Our target is a polyketide cyclase from Pseudomonadota. The site is a largely hydrophobic patch, where a helical stretch lies beside a short piece of loop and strand.

Here is the target: MSRFSLVTHWHLDAPIDRVWDAIFHAEEWPRWWKYVERVDDIAAGSPSGIGAIRRFKWKTALLYTLTFDLRATLIEPPYAIKGTASGEVEGVGVWRLTARDGLTRVRHEWDVRPTKAWMTALAPVAAPAFRWNHVHVMRAGGLALARRLGARLCLAETRGRSPHARRLKTEKR

And here is our starting nanobody: QVQLVETGGGLVQPGGSLRLSCTASGFTSNAPAMTWYRQAPGKQRELVAVIWTAGGITNYTDSVRGRFTISRDNTKNMVYLQMNSLKPEDTAVYYCNVFPSDSWGQGTQVTVSS

Computed backbone of the complex, before any changes:
């Protein structure tokens, strides 16, 4: 089983509406998030954006690429975006934003499994490297978002939800 | 077409050391990882170690952690496996692989005689 469940938190000293706008407009991510190579609109959704499909091509910090589609299943501005992933990973991604204590708090949940044969074959030994990559990519995104908004990134952390796998694998870093 | 040649196997006593080498050719320099696998008689081939192109990151199966070290020479597309404190359980044919590749070399036999 090569399922990955990771939660990232960013705390930004920027208005929630500005943070929301940057996250929601994923077509602009390649301009500021160095690991996002390309975002294409595949299918239009409802006027709210629900049902829209976007194709993401990611360059990873491990020097391979991932391409997958996200179908939007929930959009509640400026608080939440949820989507289902298909393609080279399958699962669910969720963005949640709150304004609290003078900060915008971003929570990103990523609960997926890879579908590429080589990733599945390497996962029993290399899962810590795949988790390291997610942590690295998300930290870079938080820093880049802060720069884009003229804000400070007050917190960036990523944690696994699988206690056994996370503890064993993170020691190899 | 990827071509893989493993060398450095042999017969050693428990507690001994060996250094395996692998020459890989016929692929682009963009391979994300190089790996060592092993296959003992009657068992499935198992992943032993991974070295990533990025940043010198390495990963090991639990049974070899602390005893084996994977390394590479990026300029020559070579990968190595330094095996220390060898145990009879390490007896296997060892294969390298350049990921993603379906090609396999003939491997190199490591025998740890008790």
């Amino acid at each position: 089983m090569s399922r990955f469940s990771l939660v990232t938190h960013w705390h930004l000293d920027a208005p929630i509406d500005r943070v929301w706008d940057a996250i929601f407009h994923a077509e602009e991510w390649p301009r500021w998030w160095k690991y996002v190579e390309r975002v294409d609109d595949i299918a239009a959704g409802s006027p709210s954006g629900i049902g829209a499909i976007r194709r993401f091509k990611w360059k990873t910090a491990l020097l391979y690429t991932l391409t997958f589609d996200l179908r939007a299943t929930l959009i509640e501005p400026p608080y939440a975006i949820k989507g289902t992933a298909s393609g080279e990973v399958e699962g669910v991604g969720v963005w949640r934003l709150t304004a609290r204590d003078g900060l915008t708090r971003v929570r990103h949940e990523w609960d997926v499994r890879p579908t590429k044969a080589w990733m599945t074959a390497l996962a029993p030994v290399a899962a810590p490297a795949f988790r390291w990559n997610h942590v690295h990519v998300m930290r870079a995104g938080g820093l880049a978002l802060a720069r884009r908004l003229g804000a400070r990134l007050c917190l960036a952390e990523t944690r696994g939800r699988s206690p056994h796998a996370r503890r064993l694998k993170t020691e190899k870093r | 077409q990827v071509q893989l040649v493993e060398t450095g196997g042999g017969l050693v006593q428990p507690g001994g050391s060996l250094r395996l080498s692998c020459t890989a050719s016929g692929f682009t320099s963009n391979a994300p990882a190089m790996t060592w696998y092993r296959q003992a008689p009657g068992k499935q081939r198992e992943l032993v170690a991974v070295i990533w192109t990025a940043g010198g990151i390495t990963n090991y199966t639990d049974s070899v952690r602390g005893r084996f070290t994977i390394s590479r020479d990026n300029t020559k597309n070579m990968v190595y496996l330094q095996m220390n404190s060898l145990k009879p359980e390490d007896t296997a044919v060892y294969y390298c692989n350049v990921f993603p590749s379906d090609s396999w070399g003939q491997g190199t036999q490591v025998t740890v005689s008790s």

We number each chain sequentially, without an antibody scheme. Mutations are always in the binder, and the residues they touch are the target's. Everything we say about structure and binding comes from computational predictions, not measurements.

## Round 1

We begin with P32->V/N59->G. In CDR1, P32 rests against the target's Y64, while N59 in CDR2 meets V125 and A126. The variant's predicted interaction loses a great deal of strength against the starting design. It has no reliable placement, so we can only speculate that glycine gives up useful contact with the helix.

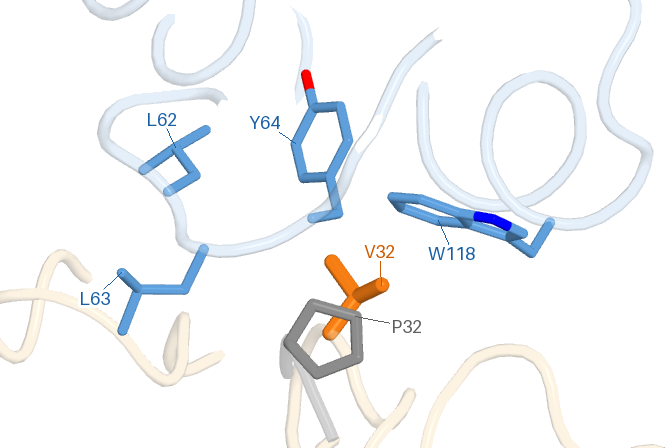
P32->V, overlaid on the earlier pose near L62, L63, Y64 and W118, with the old side chain gray, the new orange and target residues blue. These views use one predicted model apiece and draw its polar contacts as dashes; only those that persist from model to model count as bonds in the text.

## Round 2

Next comes N59->Y/F99->W. N59 sits on V125 and A126, and F99, in CDR3, on W118 and L122. Due to these mutations, the modelled interaction is severely undermined. The pose becomes uncertain; both side chains grow, so crowding is plausible.

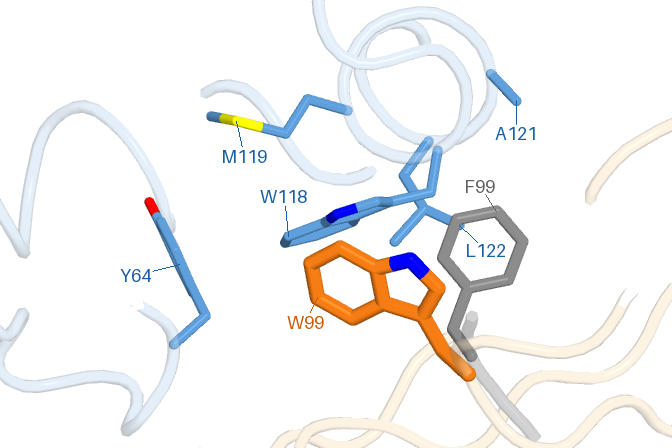
F99->W, overlaid on the earlier pose near W118, A121 and L122.

## Round 3

Now consider P32->Y/W52->Y. P32 touches Y64, and W52 in CDR2 spans L62, Y64, W118, L122, A126, A129 and F130. This variant shows much poorer predicted binding. No dependable pose emerges. Tyrosine may be too small and polar to replace tryptophan in such greasy surroundings.

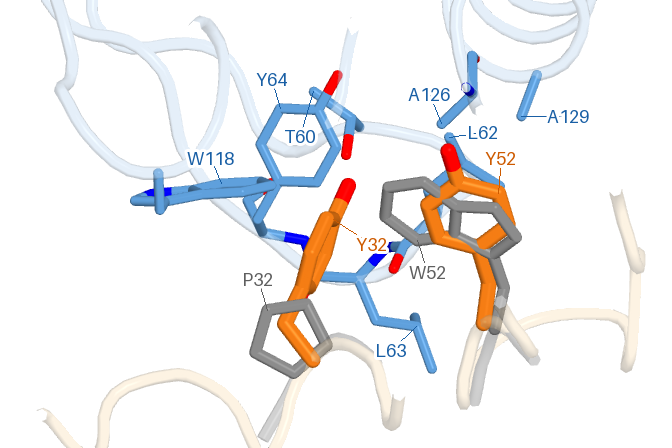
W52->Y/P32->Y, overlaid on the earlier pose near L62, Y64 and W118.

## Round 4

W52->V/F99->L changes that central tryptophan and the phenylalanine lying on W118 and L122. The computed interaction loses much of its strength, and the placement is unresolved. Both replacements are hydrophobic but smaller, so perhaps too little surface gets buried.

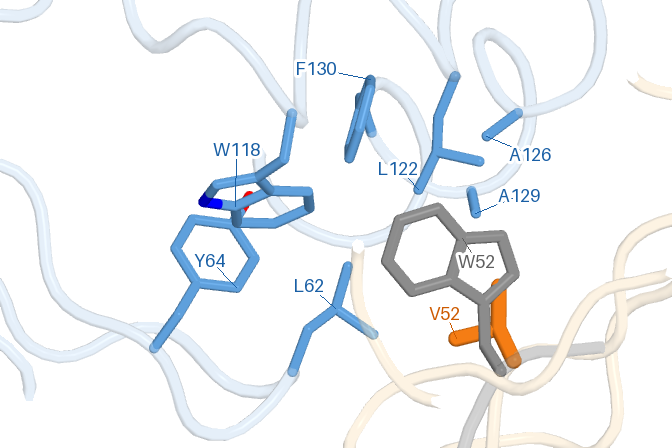
W52->V, with L62, Y64, W118, L122 and F130.

## Round 5

P32->Y/W52->V replaces the proline beside Y64 and the tryptophan bridging L62 and the helical stretch. With this pair, the predicted interaction is badly undermined. We get no trustworthy pose; a new ring at 32 apparently cannot compensate for the one removed at 52.

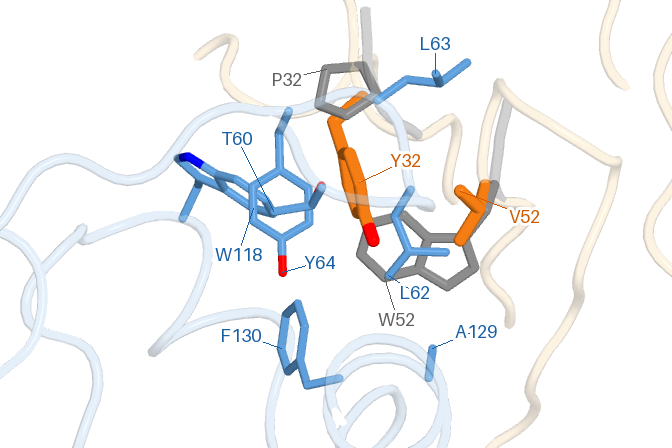
W52->V/P32->Y, overlaid on the earlier pose near L62, Y64 and F130.

## Round 6

We turn to P32->M/I57->L. P32 touches Y64, and I57 in CDR2 touches W132. The variant shows better predicted binding and becomes the best design so far. M32 reaches L63, Y64 and W118, and L57 adds A129 to W132, although the binder's W52 lets go of Y64, W118 and L122. Wider hydrophobic coverage probably helps, but we cannot divide the credit.

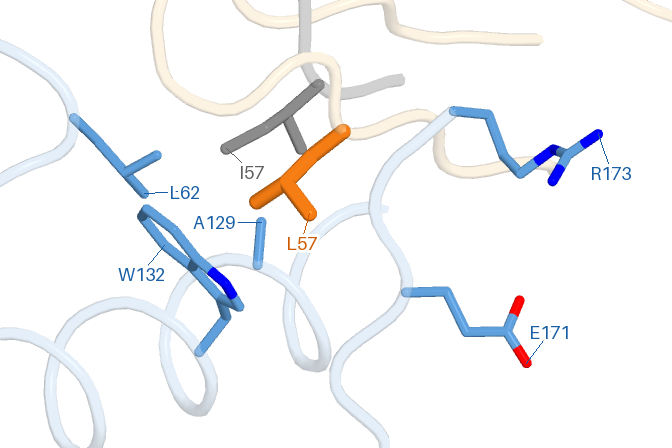
I57->L, with L62, A129 and W132.

## Round 7

From that design we try M32->I/A54->I. M32 lies against L63, Y64 and W118, and A54 in CDR2 against L62. The modelled interaction is far weaker than in the best design so far. The pose is uncertain. Isoleucine branches near the backbone and may fit poorly at either position.

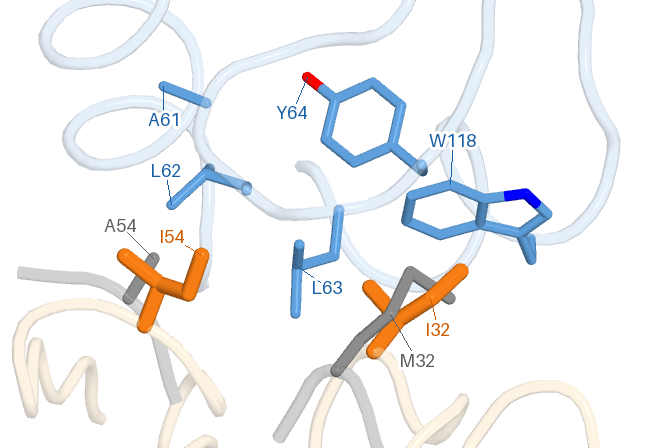
M32->I/A54->I, with L62, L63, Y64 and W118.

## Round 8

In M32->L/W52->V, the methionine starts out on L63, Y64 and W118, and the tryptophan on L62, A129 and F130. These mutations sharply undermine the predicted interaction, leaving no convincing placement. Even with its narrower footprint, tryptophan seems hard to spare.

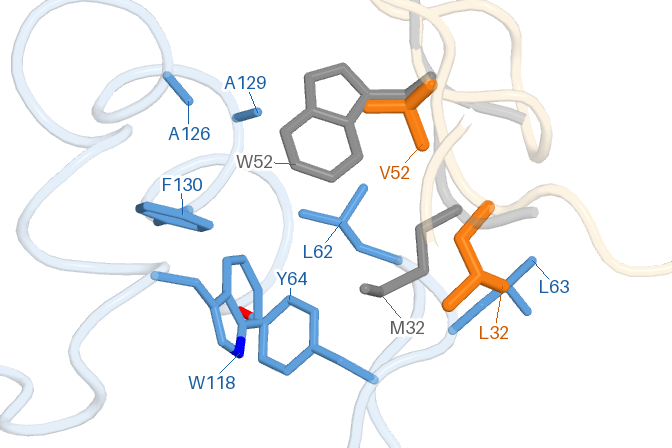
M32->L/W52->V, overlaid on the earlier pose near L62, Y64, W118 and F130.

## Round 9

Next is L57->A/F99->Y. L57 covers A129 and W132, and F99 covers W118 and L122. The variant shows much poorer computed binding. Y99 keeps phenylalanine's partners and the binder's W52 picks up W118 and A126, but A57 makes no lasting contact. Lost packing at 57 is a likely cause, though tyrosine's hydroxyl could also cost something.

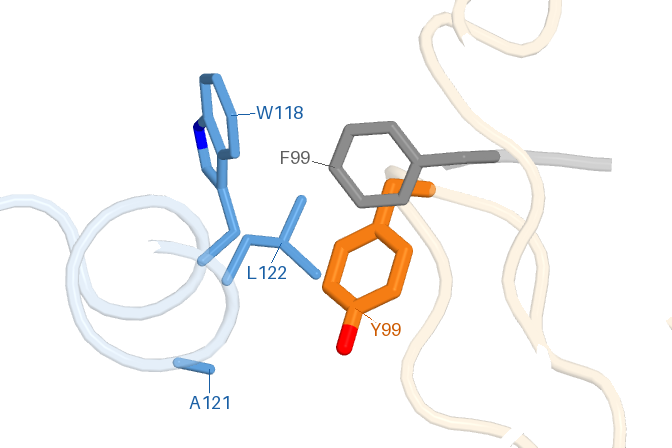
F99->Y, with W118, A121 and L122.

## Round 10

W52->V/N59->Y alters the contacts with L62, A129 and F130 at 52, and with V125 and A126 at 59. The predicted interaction falls far below that of the best design so far, and the binder cannot be placed reliably. Both mutations have appeared in losing pairs, and either could be responsible.

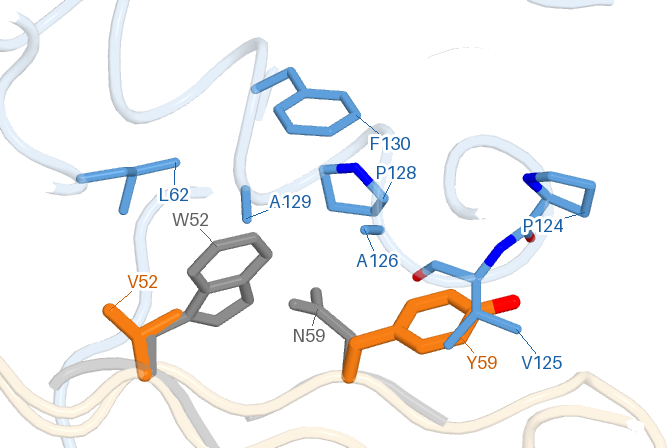
W52->V/N59->Y, overlaid on the earlier pose near L62, V125, A126 and F130.

## Round 11

Now we have M32->L/G55->L. M32 meets L63, Y64 and W118, while G55 in CDR2 only grazes W132 and K172. Due to this pair, the modelled interaction is heavily undermined. The pose is unsettled. Leucine may lack methionine's reach, or the loop may need glycine's flexibility.

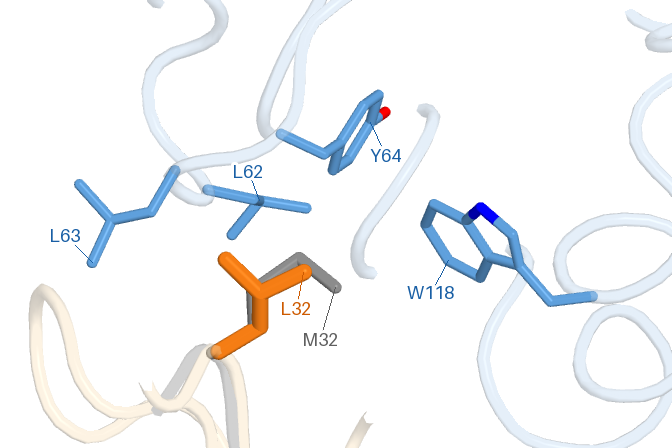
M32->L, overlaid on the earlier pose near L63, Y64 and W118.

## Round 12

L57->M/F99->L changes the leucine on A129 and W132 and the phenylalanine on W118 and L122. This variant shows better predicted binding, and we carry it forward. Both positions keep their partners, M57 adds T170, and the binder's W52 regains W118 and L122. A smaller residue at 99 may let the tryptophan settle in. Since F99->L also appeared in round 4, that loss now points toward W52->V.

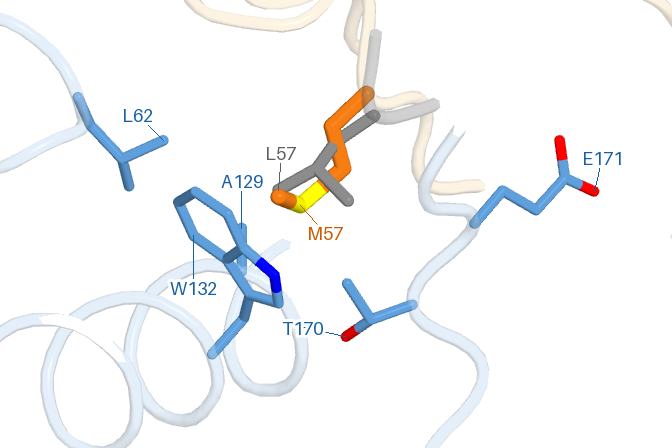
L57->M, with A129, W132 and T170.

## Round 13

We follow with A31->L/M57->L. A31 in CDR1 has no persistent contact, and M57 touches A129, W132 and T170. The computed interaction gains strength, giving us a new best design so far. L31 makes no steady contact either, and L57 keeps A129 and W132 while trading T170 for K172. These contacts do not really explain the gain.

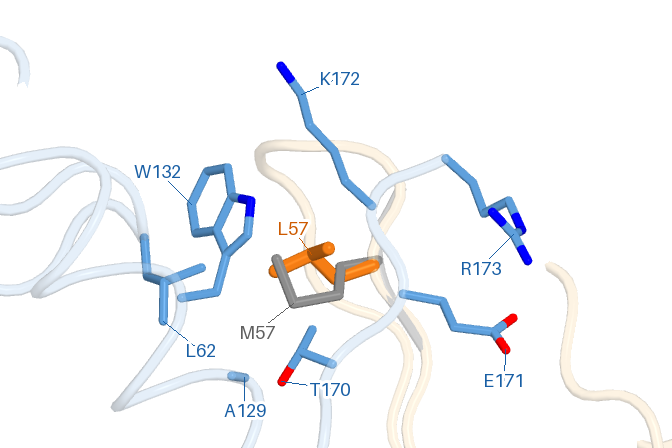
M57->L, with A129, W132, T170 and K172.

## Round 14

Consider W52->V/A54->V. W52 now touches L62, W118, L122, A129 and F130, and A54 touches L62 and L63. With these mutations, the predicted interaction is greatly undermined. No clear pose results; valine probably leaves a gap at 52 and may also crowd 54.

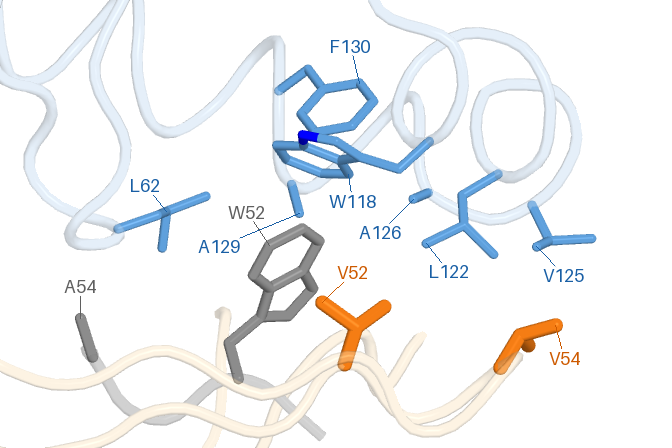
W52->V/A54->V, with L62, W118, L122 and F130.

## Round 15

Next is V50->I/N59->F. V50 in CDR2 brushes V125, and N59 rests on V125 and A126. The variant shows far poorer modelled binding. I50 still only brushes V125, while F59 meets V125, P128 and A129. Meanwhile the binder's W52 loses L122, and its L57 loses A129. The new ring seems to gain contacts at its neighbours' expense.

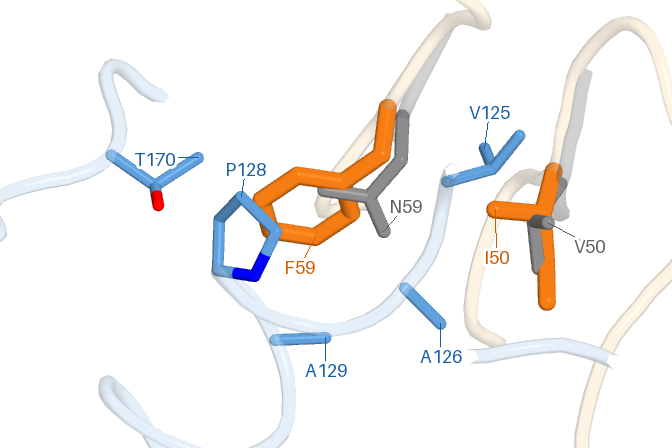
N59->F/V50->I, with V125, A126, P128 and A129.

## Round 16

We come to T58->K/L99->P. T58 in CDR2 skims E171, and L99 lies on W118 and L122. The predicted interaction gains strength over the best design so far, and we keep both mutations. K58 has no steady partner, so we cannot claim a salt bridge. P99 retains only W118, but the binder's V50 now meets L122 and its P100 meets W118. Proline may stiffen CDR3 and let its neighbours move closer, though neither mutation is tested alone.

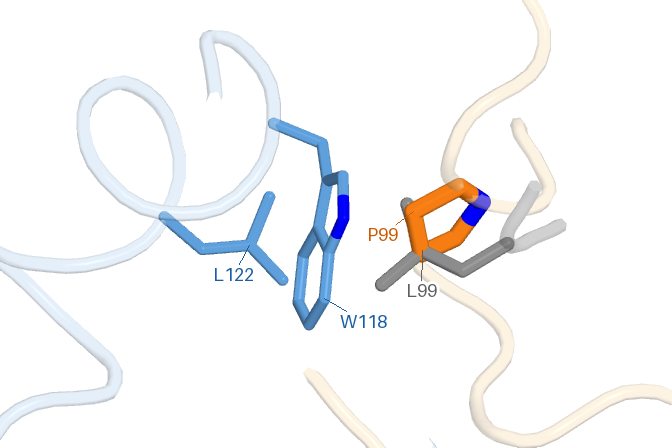
L99->P, with W118 and L122.

## What the target wants

That last variant is our overall best, with a confidently modelled interface and far better predicted binding than the start. It carries A31->L/P32->M/I57->L/T58->K/F99->P.

Its sequence is: QVQLVETGGGLVQPGGSLRLSCTASGFTSNLMAMTWYRQAPGKQRELVAVIWTAGGLKNYTDSVRGRFTISRDNTKNMVYLQMNSLKPEDTAVYYCNVPPSDSWGQGTQVTVSS

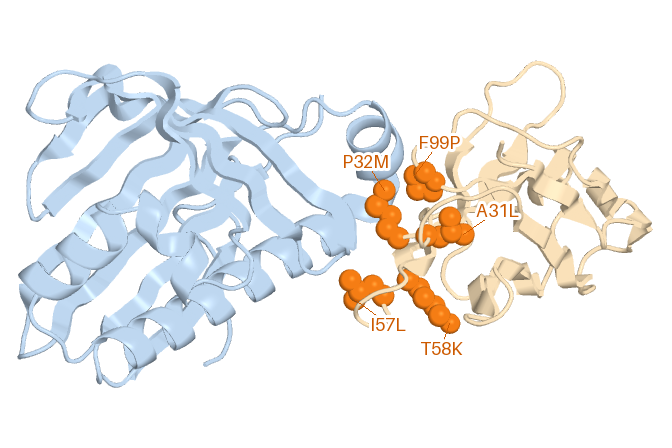
The whole final complex, with the target pale blue, the binder pale orange and side chains that differ from the start as orange spheres.

The predictions favor closely fitted hydrophobic packing around the binder's W52, which bridges the target's L62 and helical stretch. On either side, they favor flexible methionine at 32, against L63, Y64 and W118, and leucine or methionine at 57, against A129 and W132. The binder's P99 and P100 cover W118, its framework L47 and V50 cover L122, and its T53 and small A54 sit against L63. Compact N59 suits V125 and A126.

They argue against shrinking 52 or 57, putting glycine or a ring at 59, enlarging 54, 55 or 99, and using branched side chains at 32. Because mutations always come in pairs, these warnings are inferences, and the best supported is to keep the tryptophan at 52.